Client: The target is a PemK-like, MazF-like toxin of a type II toxin-antitoxin system from Sphingomonas: MEDEILRGDVVSAAIGSGFGGKPRPFIAVQSDRYPTDRVILVGCTSVIDAQFPFRPVLLPLPTNGLELRCQVMIDIPVSSYRSKISRRIGRLNASELAEIDSALLIVLGFADV

The starting antibody Fv, with heavy (HC) and light (LC) chains each numbered sequentially, is: VH: QVQLQESGGDLVKPGGSLRLSCAASGFDIIFYAMNWVRQAPGKGLEWLSSIRNIAGTTNYADSVKGRFTISRDNAKNSLYLQMNSLRAEDTAVYYCARNLYPFTPLGPLEYWGQGTLVTVSS VL: QSALTQPPSASGSPGQSVTISCTGTSSDVGGFRYVSWYQQHPGKAPKLMIYEVSIRPSGVPDRFSGSKSGNTASLTVSGLQAEDEADYFCSSLASNDNTVFGGGTKLTVL

Co-folded model of the target and the binder:
Amino acid sequence: MEDEILRGDVVSAAIGSGFGGKPRPFIAVQSDRYPTDRVILVGCTSVIDAQFPFRPVLLPLPTNGLELRCQVMIDIPVSSYRSKISRRIGRLNASELAEIDSALLIVLGFADV
Amino acid sequence: QVQLQESGGDLVKPGGSLRLSCAASGFDIIFYAMNWVRQAPGKGLEWLSSIRNIAGTTNYADSVKGRFTISRDNAKNSLYLQMNSLRAEDTAVYYCARNLYPFTPLGPLEYWGQGTLVTVSS
Amino acid sequence: QSALTQPPSASGSPGQSVTISCTGTSSDVGGFRYVSWYQQHPGKAPKLMIYEVSIRPSGVPDRFSGSKSGNTASLTVSGLQAEDEADYFCSSLASNDNTVFGGGTKLTVL
Repeated sequence: MEDEILRGDVVSAAIGSGFGGKPRPFIAVQSDRYPTDRVILVGCTSVIDAQFPFRPVLLPLPTNGLELRCQVMIDIPVSSYRSKISRRIGRLNASELAEIDSALLIVLGFADV
Repeated sequence: QVQLQESGGDLVKPGGSLRLSCAASGFDIIFYAMNWVRQAPGKGLEWLSSIRNIAGTTNYADSVKGRFTISRDNAKNSLYLQMNSLRAEDTAVYYCARNLYPFTPLGPLEYWGQGTLVTVSS
Repeated sequence: QSALTQPPSASGSPGQSVTISCTGTSSDVGGFRYVSWYQQHPGKAPKLMIYEVSIRPSGVPDRFSGSKSGNTASLTVSGLQAEDEADYFCSSLASNDNTVFGGGTKLTVL
């Protein structure tokens, strides 16, 4: 029985060939106001690549469930069925979610001005 | 490549005000939280403040809260520190510094400017 | 602000190893996982030498190493050279997400 996935939740999922098909952390970024059978996620990688400064880095904290520092692939959002999510492993705090929000605004072109 | 250059340090009387600037080059400040750190003569480093890249969320050390205001202008690639109600103990070299990781103010400060001297004296 | 405790001085002869300690409290964010070390020569800005306890940035010699045990982090400088004479500061993350610095250690090469 899966719990409801809310914006800011950190989840484990095995989504898409672009992520190797192995379970990895994803962050739910879809508004809670628009529940569908899918959820918009952004994946995490432990490879920190300096060529992508628009990708936030998250540090492991007790509340977010991450085991390693990770780069959030904000530029590669995926849509996944809620049934494909293995489990919720944590939740971003307000500061971390603000970092994700800022990165989304930049990458989607809403922060130009 | 990455450079930070502080300016605006001066001699000022107690109770006075001063505004410091930090010009960034070689990277876009919009991707990073930015920091001010000071060092009194012959003393250690004291972190003062950080500001996030877009939302502008700020944090302050208790020693300066209510007197200092950090701000940024992403279009000018610049960071500022407004210092009010200055005291003799605010005499220090003031550094701006960038975090290693994009967005988060947590973690190490990888790039530092050369500092600007503020002297608060009667 | 929450203090990190460092010895005020340390010394060693060329070619020897010196270890500088940094002791915090259990209230630091991440259980002392995010300890960094900075080197500062007189009149210069600090330089990041170690982060996340033991990771060296590119360009930092491997004779600089870091470790921790409990709430004590250590910087070890092996094969001491004259240019290693500097002030060394540790830092960590406080529970309010603020950075805190240790008081610094003056390393003298004899």

Consultant: Every structure and binding outcome here is computed rather than measured.

Client: What does HC F103I do?

Consultant: Predicted affinity decreases sharply. HC F103, in CDR-H3, lies against target F54, R55 and P56 in a loop and E99, S102, A103 and I106 in a helix. With isoleucine, no reliable binding arrangement emerges. The smaller, branched side chain probably cannot bridge those surfaces as the flat ring does.

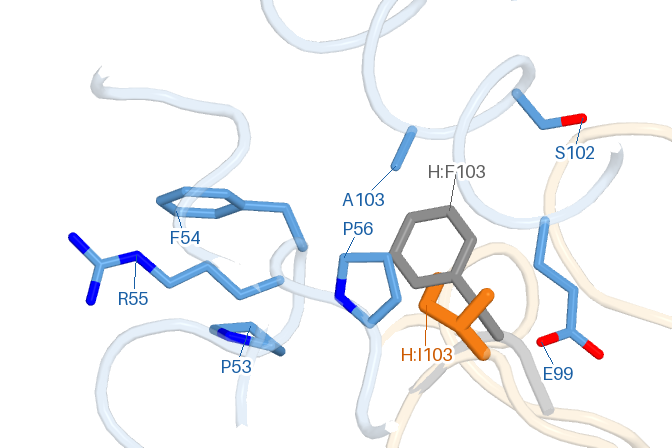
HC F103I is shown by target F54, P56 and A103, with the old side chain gray, the new one orange and target residues blue. Each close-up shows one of several predicted models, with close polar atoms joined by dashes; the description keeps to bonds found in a majority of the models.

Client: And HC R52Q with HC P102V?

Consultant: The modelled interface deteriorates badly, leaving the antibody's placement uncertain. HC R52, in CDR-H2, has a salt bridge to target E99 and a hydrogen bond to S95. HC P102 touches target P53 and hydrogen-bonds to V57, backbone to backbone. The candidate gives up both a charge and a rigid ring, and either could matter.

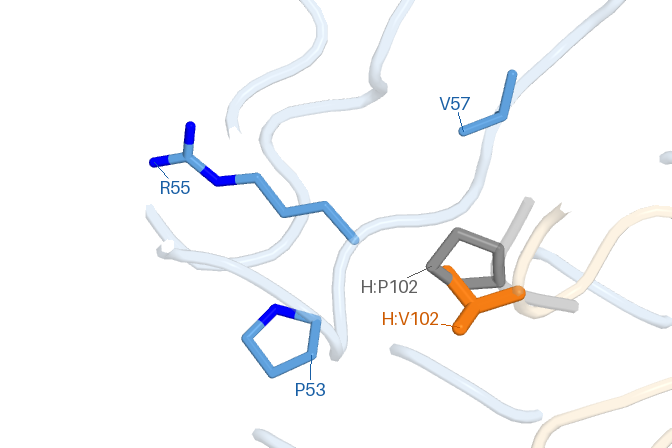
HC P102V is shown with target P53, R55 and V57.

Client: How about HC P105G with LC Y34R?

Consultant: Predicted affinity is about unchanged, so the start remains the working design. HC 105 grazes target E99 either way. LC Y34, in CDR-L1, rests on target L59 and hydrogen-bonds to the P60 backbone, whereas arginine only brushes P60. LC F32 gains contact with target P62, which may offset the loss.

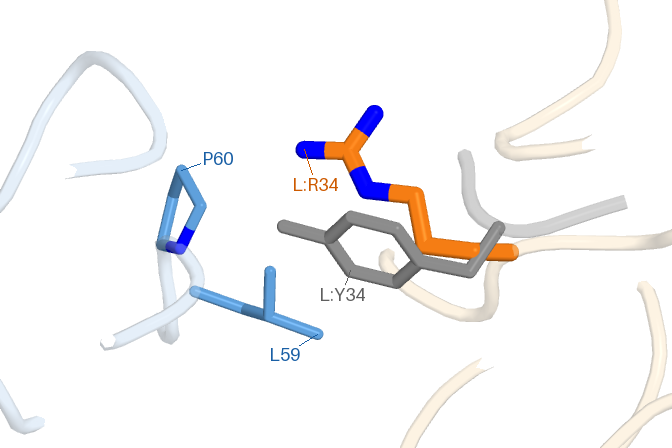
LC Y34R is shown beside target L59 and P60.

Client: What about HC R52K?

Consultant: It is expected to make little difference and is not kept. Lysine, also positively charged, preserves the salt bridge to target E99 and the hydrogen bonding to S95, so it does much the same job as arginine.

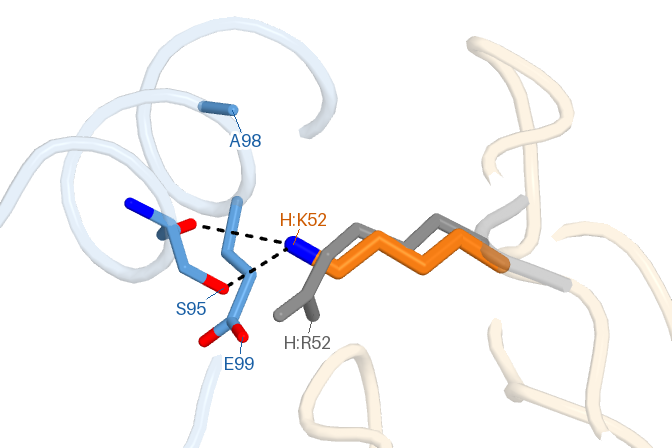
HC R52K is shown with target S95, A98 and E99.

Client: Suppose the changes are HC F31L and HC F103E?

Consultant: They are expected to hurt severely, and no dependable complex is predicted. HC F31, in CDR-H1, covers target P53, F54 and I106, next to HC F103. Both rings disappear, and glutamate brings a negative charge to a largely nonpolar site near target E99. That looks unfavorable, though the two effects cannot be separated.

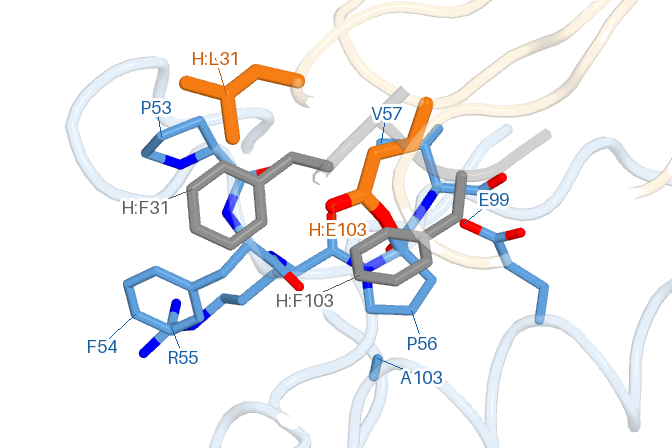
HC F103E and HC F31L are shown near target P53, F54 and E99.

Client: And HC F103W with HC T104K?

Consultant: Predicted affinity decreases steeply, with no trustworthy fit to inspect. Tryptophan may be too large for the space phenylalanine fills. HC T104 only skims target V57 and E99, but a long lysine could crowd that spot, so neither change can be singled out.

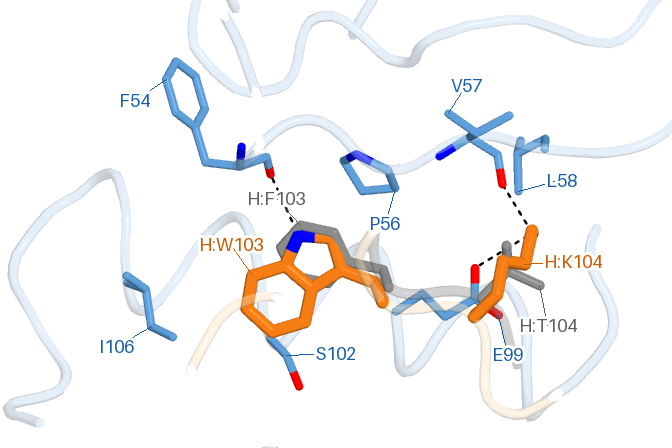
HC F103W and HC T104K are shown near target F54, V57 and E99.

Client: What happens with LC R33W and LC Y34K?

Consultant: The modelled interface deteriorates. LC R33 leans on target P60 and hydrogen-bonds to the E67 backbone, while LC Y34 holds L59 and P60. Neither replacement keeps a stable contact. Since an earlier candidate tolerates losing the tyrosine, giving up both footholds together may be the trouble.

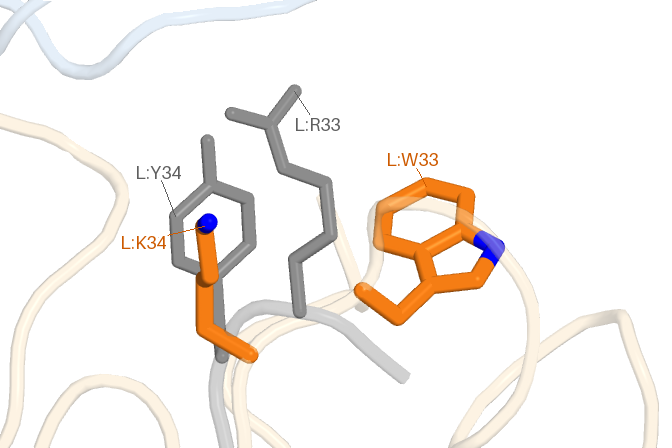
LC R33W and LC Y34K are shown with the old binder laid onto the new pose, and no target residue near enough to draw.

Client: How does HC R52Y with HC Y101E fare?

Consultant: It is expected to hurt greatly, and the prediction settles on no convincing arrangement. HC Y101, in CDR-H3, lies against target I48, V57, L59 and R69 and hydrogen-bonds to R69. Glutamate could pair with that arginine but would cover the nonpolar residues poorly. HC 52 also loses its charge, so the cause stays open.

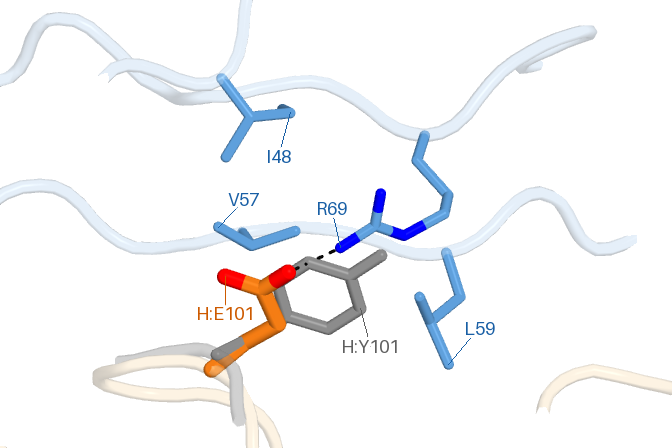
HC Y101E is shown with target I48, V57, L59 and R69.

Client: What about HC R52M with HC I54L?

Consultant: Predicted affinity increases, and this candidate becomes the working design. Methionine gives up the bonds to target S95 and E99, barely reaching E99, so that salt bridge is dispensable. HC I54 touches target S102 and I106; leucine instead meets S102, L105 and A111, with a backbone hydrogen bond to S102. HC T104 also gains a hydrogen bond to the target V57 backbone. These gains may outweigh the losses, but neither change earns the credit alone.

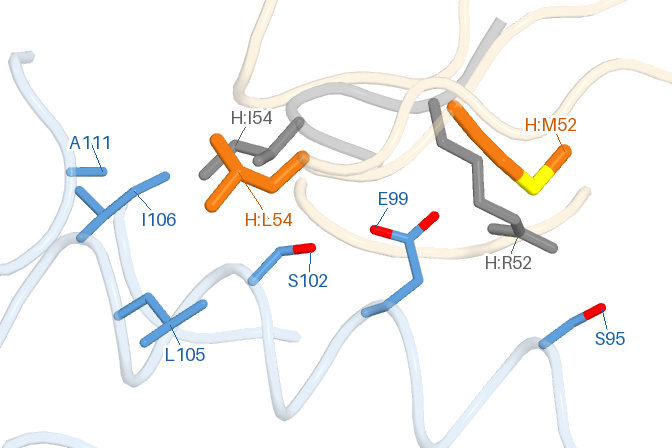
HC I54L and HC R52M are shown with target E99, S102, L105 and A111.

Client: And HC L100Q with HC T104S?

Consultant: The modelled interface improves, and both changes join the working design. HC 100 has no lasting target contact before or after. Serine keeps the hydrogen bond to the target V57 backbone and sits against V57 rather than L59. Elsewhere, HC N53 gains a hydrogen bond to target E99 and HC F31 regains contact with F54. The loops may settle better, through either change.

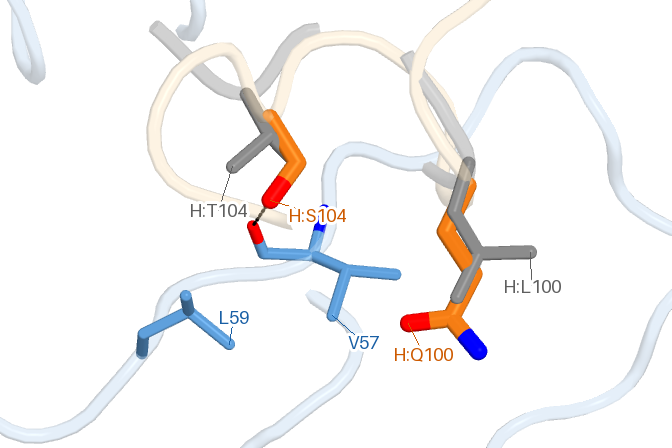
HC T104S and HC L100Q are shown with target V57 and L59.

Client: What does HC S104I do?

Consultant: Predicted affinity decreases by a wide margin. Isoleucine touches more of the target, namely V57, L58, L59 and E99, but the hydrogen bond to the V57 backbone is gone. Serine and threonine can both supply it, which suggests a small hydroxyl side chain is worth more here than nonpolar bulk.

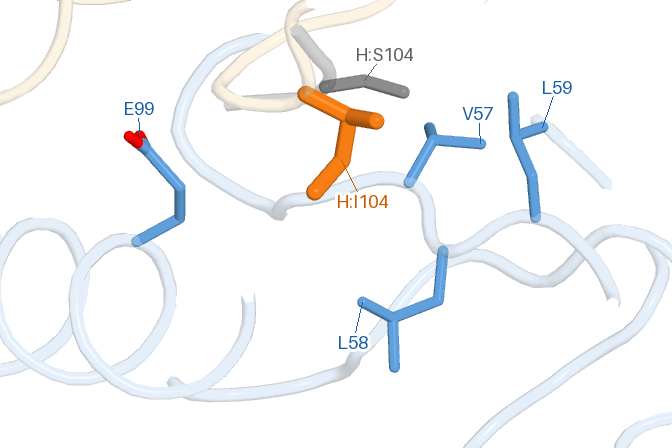
HC S104I is shown with target V57, L58, L59 and E99.

Client: How about HC F31W with HC Y101F?

Consultant: Together they are expected to hurt. Tryptophan keeps target P53 but loses F54 and I106. Phenylalanine at HC 101 still meets target I48, V57 and R69, but lacks the hydroxyl that bonds to R69. Either loss could be responsible.

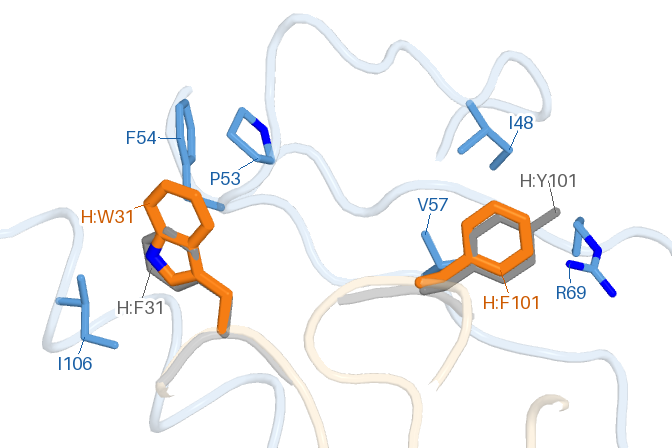
HC Y101F and HC F31W are shown near target P53, F54, V57 and R69.

Client: And HC G107S?

Consultant: The modelled interface improves, so the working design takes it on. This CDR-H3 position only grazes target L59 with either residue. HC L54 gains contact with target I106, while LC Y34 loses its packing against P60. Serine might restrain the loop, but the contacts offer no clear explanation.

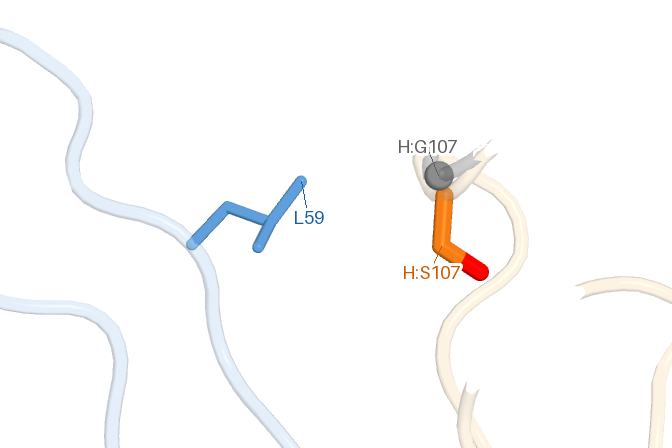
HC G107S is shown beside target L59.

Client: What comes of HC Y32M?

Consultant: Predicted affinity stays about level, and the change is left out. The CDR-H1 tyrosine hardly reaches target P53 and methionine makes no stable contact, so there seems little to lose.

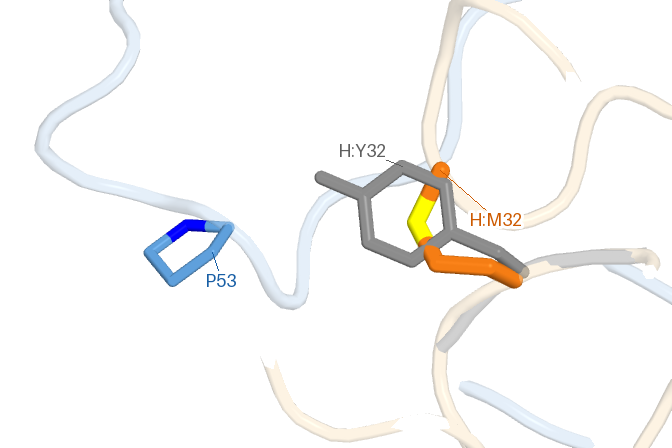
HC Y32M is shown near target P53.

Client: And LC F32M?

Consultant: The modelled interface is about as good as before, and the working design keeps phenylalanine. Its contact with target P62 disappears with methionine, while HC Y101 regains a hydrogen bond to target R69. The P62 contact appears to be peripheral.

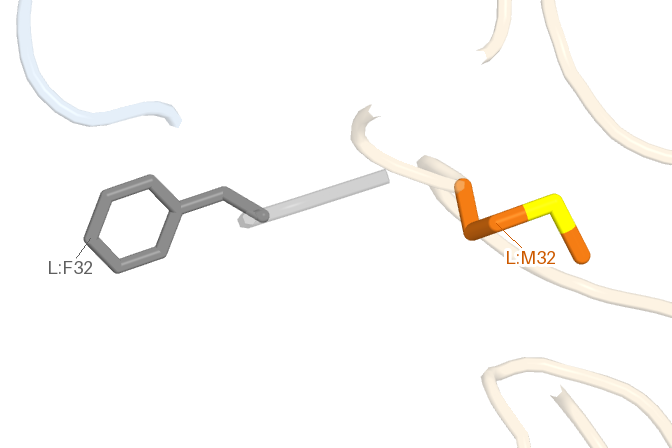
LC F32M is shown with the old binder laid onto the new pose, and no target residue close enough to draw.

Client: What about HC P102Y?

Consultant: It is expected to hurt a great deal. Tyrosine spreads over target P53, F54, R55, P56 and A103, but the backbone hydrogen bond to V57 vanishes, and HC F31 loses target P53 and F54. Proline probably holds CDR-H3 in shape for that bond while leaving its neighbors room.

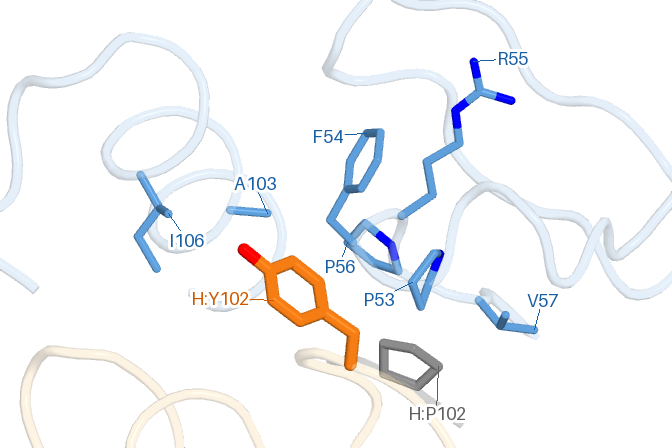
HC P102Y is shown with target P53, F54, P56 and V57.

Client: What happens with HC M52R and HC L54I?

Consultant: Predicted affinity is essentially unchanged, so the working design stands. Arginine restores the salt bridge to target E99, and isoleucine matches leucine's contacts with target S102, L105, I106 and A111, including the backbone hydrogen bond. The earlier advantage of methionine and leucine may therefore depend on the surrounding sequence.

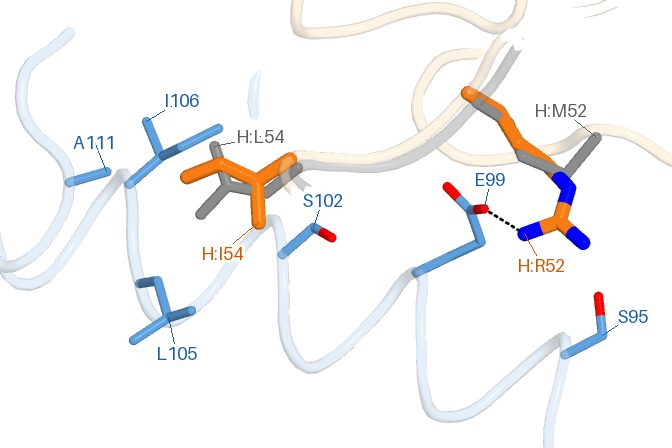
HC L54I and HC M52R are shown with target E99, S102, L105 and I106.

Client: Which design comes out best overall?

Consultant: The one carrying HC R52M, I54L, L100Q, T104S and G107S. Its predicted affinity is far above the start's, and its interface is modelled with confidence: VH: QVQLQESGGDLVKPGGSLRLSCAASGFDIIFYAMNWVRQAPGKGLEWLSSIMNLAGTTNYADSVKGRFTISRDNAKNSLYLQMNSLRAEDTAVYYCARNQYPFSPLSPLEYWGQGTLVTVSS VL: QSALTQPPSASGSPGQSVTISCTGTSSDVGGFRYVSWYQQHPGKAPKLMIYEVSIRPSGVPDRFSGSKSGNTASLTVSGLQAEDEADYFCSSLASNDNTVFGGGTKLTVL

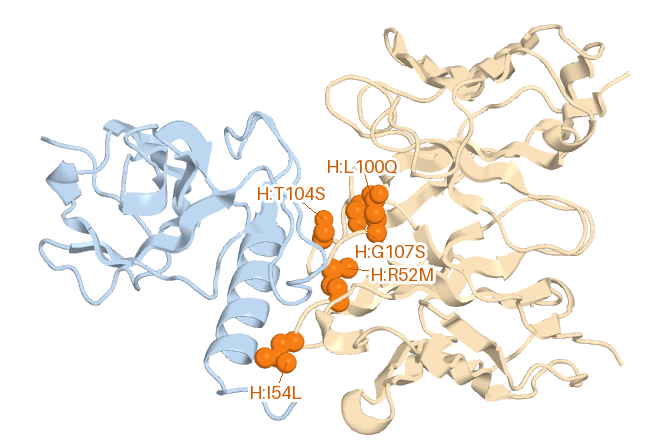
The whole final complex is shown with the target pale blue, the binder pale orange and side chains that differ from the start as orange spheres.

Client: So what does this target want from a binder?

Consultant: The predictions favor a closely fitted CDR-H3. That means phenylalanine at HC 103, between target F54 and P56 and the helix bearing A103 and I106, with proline at HC 102 and a small hydroxyl residue at HC 104, both bonding to the target V57 backbone. Serine is preferred to glycine at HC 107.

Around that core, they favor HC F31 over target P53, F54 and I106, and HC Y101 over target I48, V57 and R69, though both are changed only in pairs. Leucine or isoleucine at HC 54 suits target L105, I106 and A111. HC 52 needs no positive charge, and HC 32 and LC 32 tolerate methionine. On the light chain, LC E52 pairs with target R69, and some CDR-L1 hold near target L59 and P60 seems worth keeping.

They argue against replacing the ring at HC 103, or adding bulk at HC 102 or 104 at the cost of the hydrogen bonds to target V57, even when the larger side chain touches more of the target.